Substitutions in a minibinder against Mytilus galectin

Target, galectin from Mytilus: MHYIDLSQAKKKLEVGKTVSFKISCDDKTLRKVPGGFAVNFQAHYDDYANIALHFNPREKSSKVVVNTRINKKWEAELHIEDDMVGHVYFGSPFELKINVNENNHVLIYVNGKFKTGYFCKIDITTAKYLCFPEGVRIMDD

Starting binder: SRLREIIRSPEFRRLLDNLNRQYSNFARDLRRRGGELTEEEEEAEIRAAQRSIFQQLREYLRRAL

Modelled complex:
């Protein structure tokens, strides 16, 4: 598992702020994995950490899954159905933009397009790290 | 506190699940109308959906307190 420190990258999630990340899935084998890949906003970077915001493109099922994980249990999934998941998230780098609102609410944009709003079940402003698997890169701006 | 008990409750969790489903449905409907709206109209609809959803949250908290 890899991570970036959000404060060091000047991308700390704060109410009233919008942050963006340019993300590349470089490992093409992830397209064939049913679970795809995820980028996860977490207060800690260990494998058991709670996840305030899980953003999970899955080419095999033509969707992005958004979720929260608390005490090793996934909450209810939010699904963004999209026939273009393979092209958008696995074909070339994409921009993930997060607009942070009060009440642990975010608006999620990909490549400038609104995708959904989401209520995280953990205080999203406690996230210190963006975590991602081998084969995924968070690119410099 | 009473607020802390409310936000930890299973009932509050179900409320958030319902609000997230409303976002998912709204986003799907907005995508199906893709190309029919200007950027300003789209933003106005996003803000309107957000206001409606936040009002449901505020009303729930008002009744529960």
């Amino acid at each position: 598992m890899h991570y970036i420190d959000l404060s060091q990258a000047k991308k700390k999630l704060e109410v009233g702020k919008t942050v963006s990340f340019k993300i590349s899935c470089d490992d093409k084998t992830l397209r064939k994995v049913p679970g795809g890949f995820a980028v996860n906003f977490q207060a800690h970077y260990d494998d058991y950490a709670n996840i305030a915001l899980h953003f999970n493109p899955r080419e095999k099922s033509s969707k992005v899954v958004v979720n929260t994980r608390i005490n090793k249990k996934w909450e209810a999934e939010l699904h963004i159905e999209d026939d273009m998941v393979g092209h958008v998230y696995f074909g070339s780098p994409f921009e993930l933009k997060i607009n942070v609102n009060e009440n642990n609410h975010v608006l999620i944009y990909v490549n400038g397009k609104f995708k959904t709003g989401y209520f995280c079940k953990i205080d999203i402003t406690t996230a210190k790290y963006l975590c991602f698997p081998e084969g995924v890169r968070i690119m410099d701006d | 506190s009473r607020l802390r008990e409310i936000i930890r409750s299973p009932e509050f969790r179900r409320l958030l699940d319902n609000l997230n489903r409303q976002y998912s449905n709204f986003a799907r409907d907005l995508r199906r109308r893709g190309g029919e709206l200007t950027e300003e109209e789209e933003e106005a609809e996003i803000r309107a959906a957000q206001r409606s959803i936040f009002q449901q949250l505020r009303e729930y908290l008002r009744r529960a307190l």

Every structure and every effect on binding described here comes from computational prediction, and none has been measured.

1. What does Leu19→Ser do to the starting binder, whose Leu19, on helix 2, rests against the target's Phe119? Prediction: The mutant ranks worse. Ser19 still reaches Phe119, but a small polar side chain probably covers the ring poorly. Binder Arg31 also loses its hydrogen bond to the backbone of target Lys115.

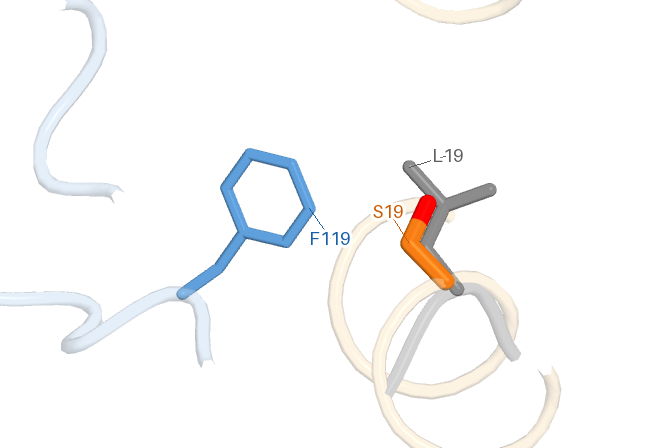
Leu19→Ser beside target Phe119, with the old side chain gray, the new one orange and the target blue. Each close-up shows one of several predicted models, with close polar atoms joined by dashes; the text counts only contacts that most of the models share.

2. Glu43, on the binder's helix 3, has no steady contact with the target. Does Glu43→Asp matter? Prediction: The ranking is essentially unchanged. Asp43 keeps the charge and likewise makes no lasting contact, so the starting design remains the current lead.

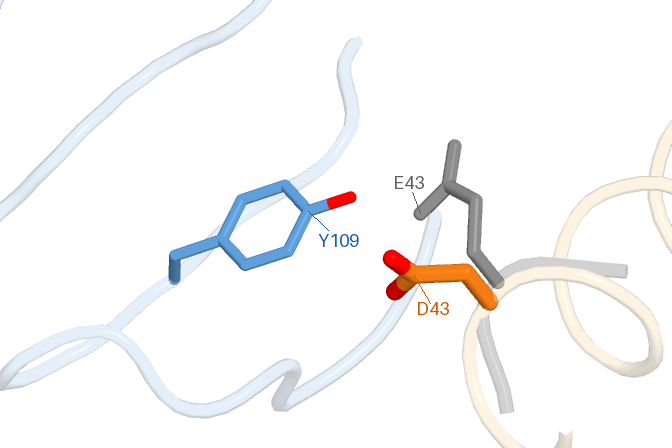
Glu43→Asp, shown with target Tyr109.

3. Binder Leu16, on helix 2, touches target Phe119 and Lys121, while Ile46, on helix 3, meets target Phe114. How does Leu16→Tyr/Ile46→Leu fare? Prediction: Predicted affinity decreases. Tyr16 keeps Phe119 and hydrogen-bonds to the backbone of target Asn103, and Leu46 keeps Phe114. However, the binder shifts, and its Phe26 and Ala27 lose their contacts. The larger ring may be responsible, though the substitutions are not separated.

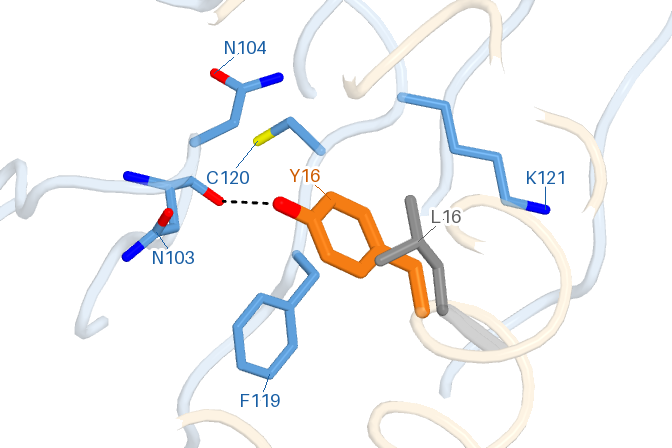
Leu16→Tyr among target Asn103, Phe119 and Lys121.

4. Gln50, on the binder's helix 3, only grazes target Asn101, His105 and Leu107. What follows from Gln50→Phe? Prediction: This mutant ranks worse. Phe50 lies against His105, but binder Leu30 leaves target Phe114, and binder Arg31 loses its backbone hydrogen bond. A rigid ring here may disturb the seating of helix 2.

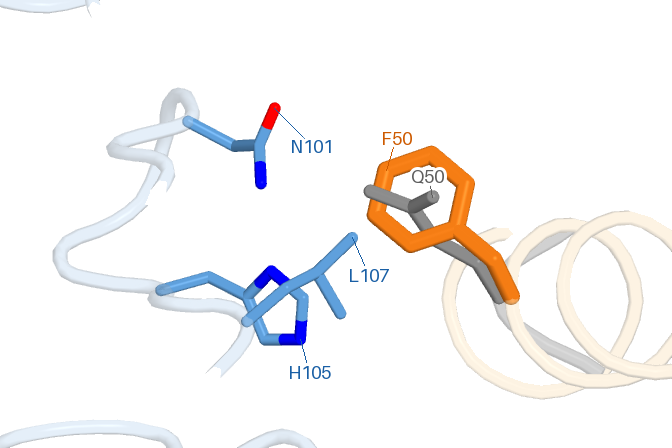
Gln50→Phe with target Asn101, His105 and Leu107.

5. Phe26, on the binder's helix 2, leans on target Phe114. What is the effect of Phe26→Leu? Prediction: Predicted affinity increases, and this becomes the current lead. Leu26 holds Phe114, which binder Ala27 now reaches too. Binder Tyr23 trades target Phe119 for Leu107, and binder Glu43 hydrogen-bonds to target Tyr109, although binder Ser24 loses a backbone hydrogen bond. The smaller hydrophobic side chain probably lets its neighbours settle around Phe114.

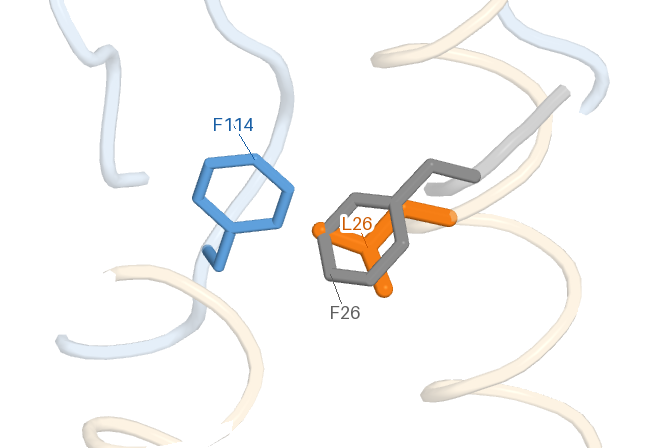
Phe26→Leu beside target Phe114.

6. Binder Asn20, on helix 2, touches target Leu78, Tyr118 and Phe119 and hydrogen-bonds to the Phe119 backbone, while binder Leu19 covers that residue's ring. What about Leu19→Ser/Asn20→Pro? Prediction: It ranks worse than the current lead. Ser19 scarcely reaches Phe119, and Pro20 retains only Leu78. Proline cannot supply the hydrogen bond and tends to distort helices, but Ser19 is already unfavorable alone, so proline's share is uncertain.

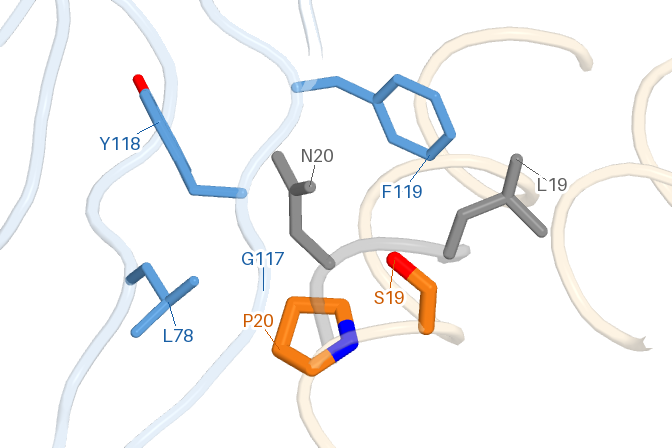
Leu19→Ser/Asn20→Pro with target Leu78, Tyr118 and Phe119.

7. Binder Glu43 now hydrogen-bonds to target Tyr109, and binder Ile46 touches target Phe114. Where does Glu43→Leu/Ile46→Val rank? Prediction: About level with the current lead, which stays. Leu43 has no steady contact, Val46 keeps Phe114, and binder Leu30 replaces Ala27 against that ring. The Tyr109 hydrogen bond appears dispensable.

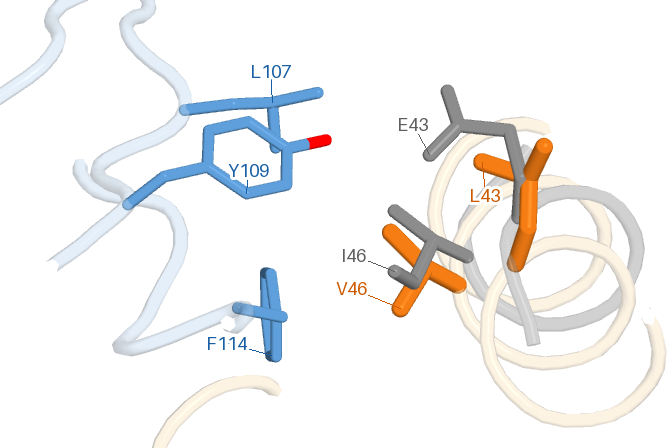
Glu43→Leu/Ile46→Val with target Leu107, Tyr109 and Phe114.

8. On the binder's helix 3, Glu42 forms a salt bridge with target Lys113, and Phe54 lies against target His105 and Phe119. What happens with Glu42→Tyr/Phe54→Asp? Prediction: Predicted affinity decreases. Tyr42 only brushes Lys113 and target Phe114, while Asp54 hydrogen-bonds to His105 but gives up Phe119. The lost salt bridge could explain this, as could a negative charge placed near target Glu102.

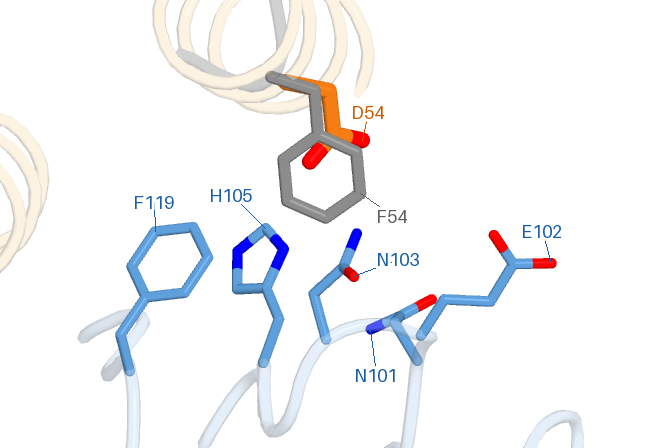
Phe54→Asp with target Glu102, His105 and Phe119.

9. Binder Ser24, on helix 2, touches target Leu78, and binder Gln50 now rests against target His105. How does Ser24→Val/Gln50→Lys compare? Prediction: It ranks better and is carried forward as the current lead. Val24 spans Leu78 and target Ile80, a hydrophobic pair suited to its methyl groups. Lys50 keeps His105 and hydrogen-bonds to target Asn101, perhaps helped by a flexibility that phenylalanine lacks. Binder Tyr23 also gains target Phe114 and Thr116. Either substitution, or both, could account for the improvement.

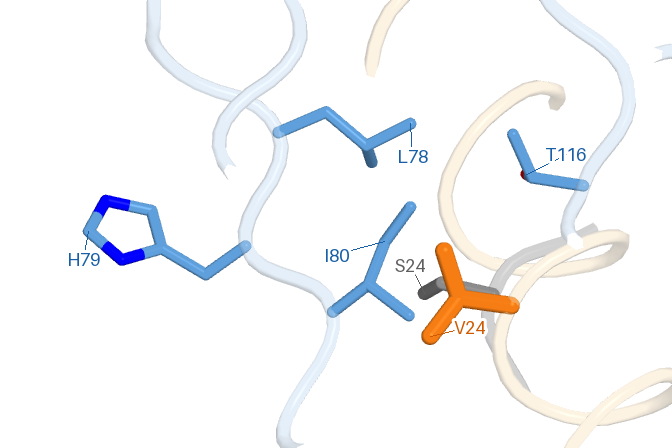
Ser24→Val with target Leu78, His79, Ile80 and Thr116.

10. Binder Leu26 and Ile46 meet target Phe114 from separate helices. What comes of Leu26→Val/Ile46→Leu? Prediction: Predicted affinity decreases sharply, and the binder adopts a different pose. Val26 touches target Leu107 and Phe114, while Leu46 has no lasting contact. Reshaping both side chains may spoil the fit around the ring. Leu46 also appears in mutant 3, where the binder shifts, but is never tested alone.

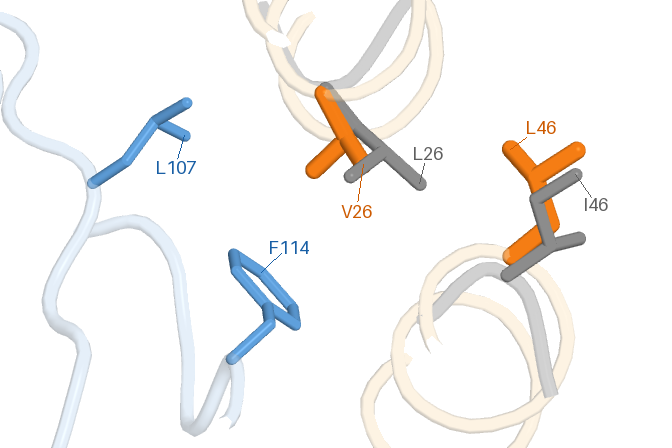
Leu26→Val/Ile46→Leu with target Leu107 and Phe114, the old binder laid onto the new pose.

11. On helix 2, binder Arg13 forms a salt bridge with target Glu75, and Leu16 touches target Phe119 and Lys121. What does Arg13→Gly/Leu16→Ala do? Prediction: The mutant ranks worse. The salt bridge disappears, Ala16 hardly reaches its partners, and binder Asn20, Val24 and Lys50 each lose some packing. Lost charge, lost hydrophobic surface and glycine's weak helix preference may all contribute.

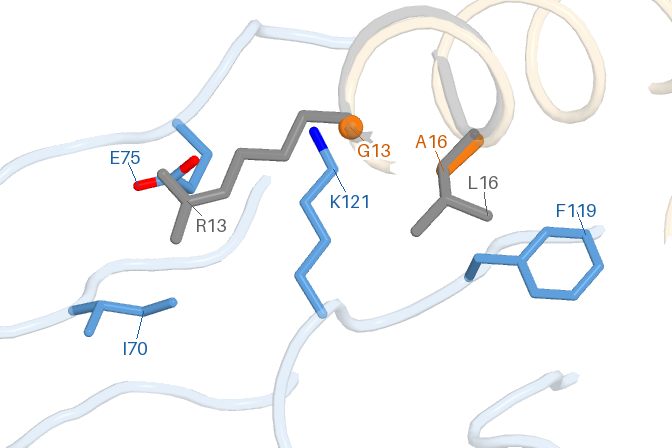
Arg13→Gly/Leu16→Ala with target Ile70, Glu75, Phe119 and Lys121.

12. Binder Tyr23, on helix 2, hydrogen-bonds to target His105 and lies among target Leu107, Phe114, Thr116 and Gly117. Binder Phe54 touches target Glu102, His105 and Phe119. How does Tyr23→Lys/Phe54→Leu turn out? Prediction: It ranks far worse. The binder sits differently, with neither new residue steadily touching the target. Lysine probably cannot replace a broad ring in a partly hydrophobic site, though this pair alone cannot assign the loss.

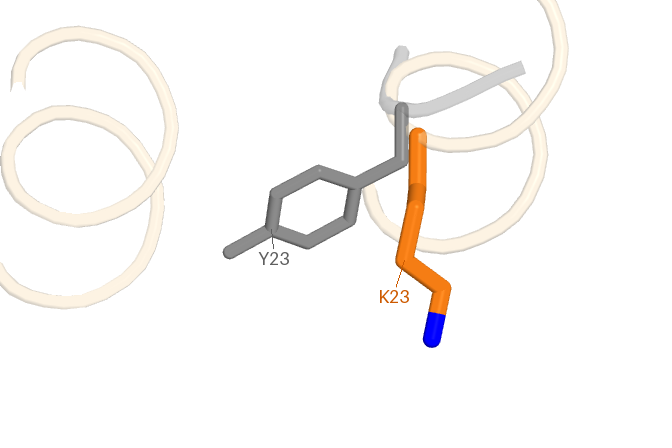
Tyr23→Lys, with the old binder laid onto the new pose and no target residue close enough to draw.

13. Binder Leu16 sits against target Phe119 and Lys121. What does Leu16→Phe do on its own? Prediction: Predicted affinity decreases. Phe16 keeps both partners, while binder Val24 loses target Ile80, so the local contacts explain little. Alongside the paired tyrosine and alanine mutants, this suggests that leucine's size and shape suit the position.

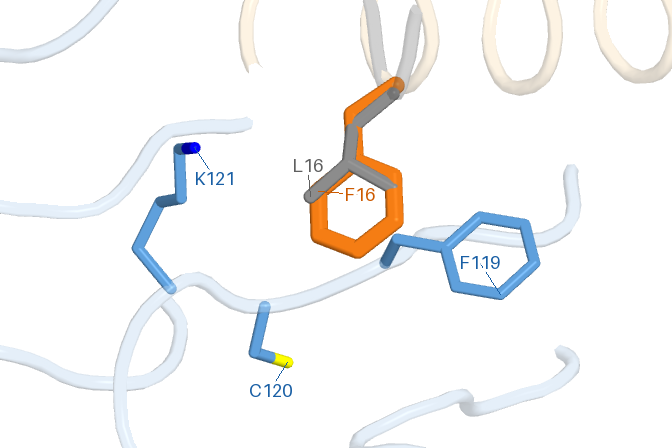
Leu16→Phe with target Phe119, Cys120 and Lys121.

14. With binder Phe54 against target Glu102, His105 and Phe119, what is the effect of Phe54→Gln? Prediction: The ranking holds roughly steady, and the current lead is kept. Gln54 retains only His105, so the ring's other contacts seem to add little. The loss in mutant 8 more likely reflects aspartate itself or the substitution at position 42.

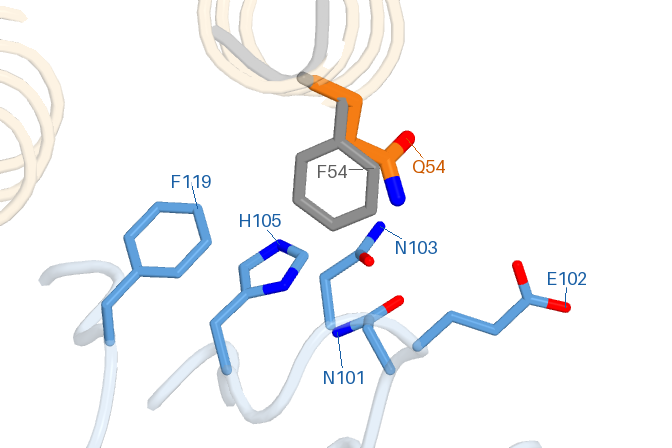
Phe54→Gln with target Glu102, His105 and Phe119.

15. And Phe54→Leu alone, replacing that same ring beside target His105 and Phe119? Prediction: Predicted affinity is about the same, so the substitution is not adopted. Leu54 touches His105 and target Asn103. Since leucine is tolerated here, the large loss in mutant 12 points to Tyr23→Lys.

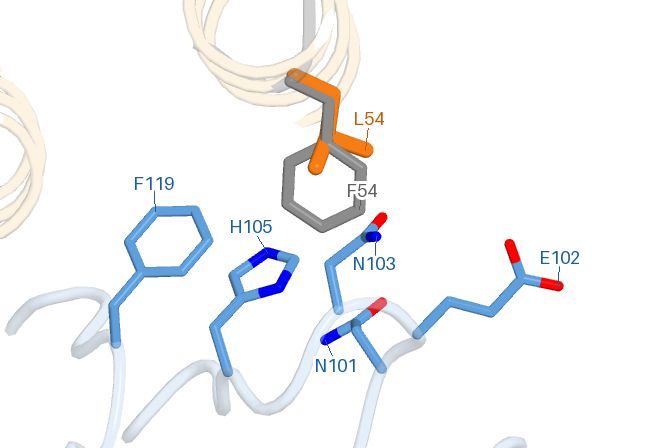
Phe54→Leu with target Asn103, His105 and Phe119.

16. Binder Asn20 hydrogen-bonds to the backbone of target Phe119, and Ile53, on helix 3, touches its side chain. What results from Asn20→Phe/Ile53→Asn? Prediction: The mutant ranks far worse. The binder takes another pose, in which neither new residue keeps a steady contact. Phenylalanine cannot make the hydrogen bond and asparagine is a poor hydrophobic partner, so either may undermine the hold on Phe119.

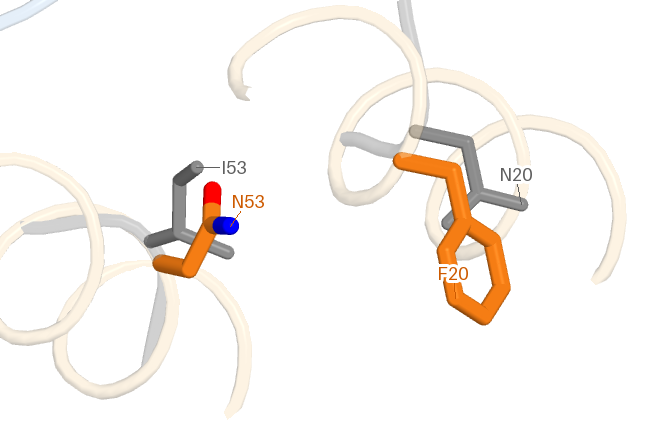
Asn20→Phe/Ile53→Asn, with the old binder laid onto the new pose and no target residue close enough to draw.

The best design overall is mutant 9, carrying Ser24→Val/Phe26→Leu/Gln50→Lys. It ranks better than the start, and its interface is predicted with confidence.

Final binder: SRLREIIRSPEFRRLLDNLNRQYVNLARDLRRRGGELTEEEEEAEIRAAKRSIFQQLREYLRRAL

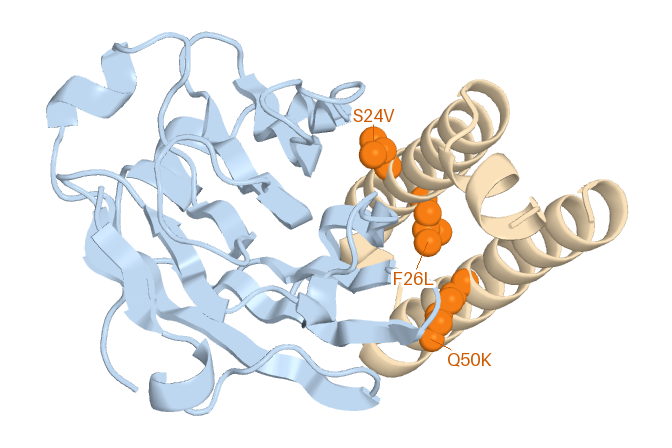
The final complex, with the target pale blue, the binder pale orange and the side chains that differ from the start as orange spheres.

What does this target want? The predictions favor hydrophobic cover for its Phe119 and Phe114. Around Phe119, that means binder Leu16, Leu19 and Ile53, with Asn20 bonding to the backbone. At Phe114, they favor Leu26 over phenylalanine, together with isoleucine or perhaps valine at 46. Between these patches, binder Tyr23 appears central, offering a ring for packing and a hydroxyl for target His105. Val24 against target Leu78 and Ile80, and Lys50 reaching target Asn101, are favored as a pair. Binder Arg13, Asp17 and Arg31 add modelled salt bridges whose separate value is untested, while positions 43 and 54 allow some variety.

The predictions disfavor phenylalanine at binder positions 16 and 50, serine at 19 and, by inference, lysine at 23. Replacing Asn20 or putting leucine at 46 also looks risky, though that evidence comes only from paired substitutions.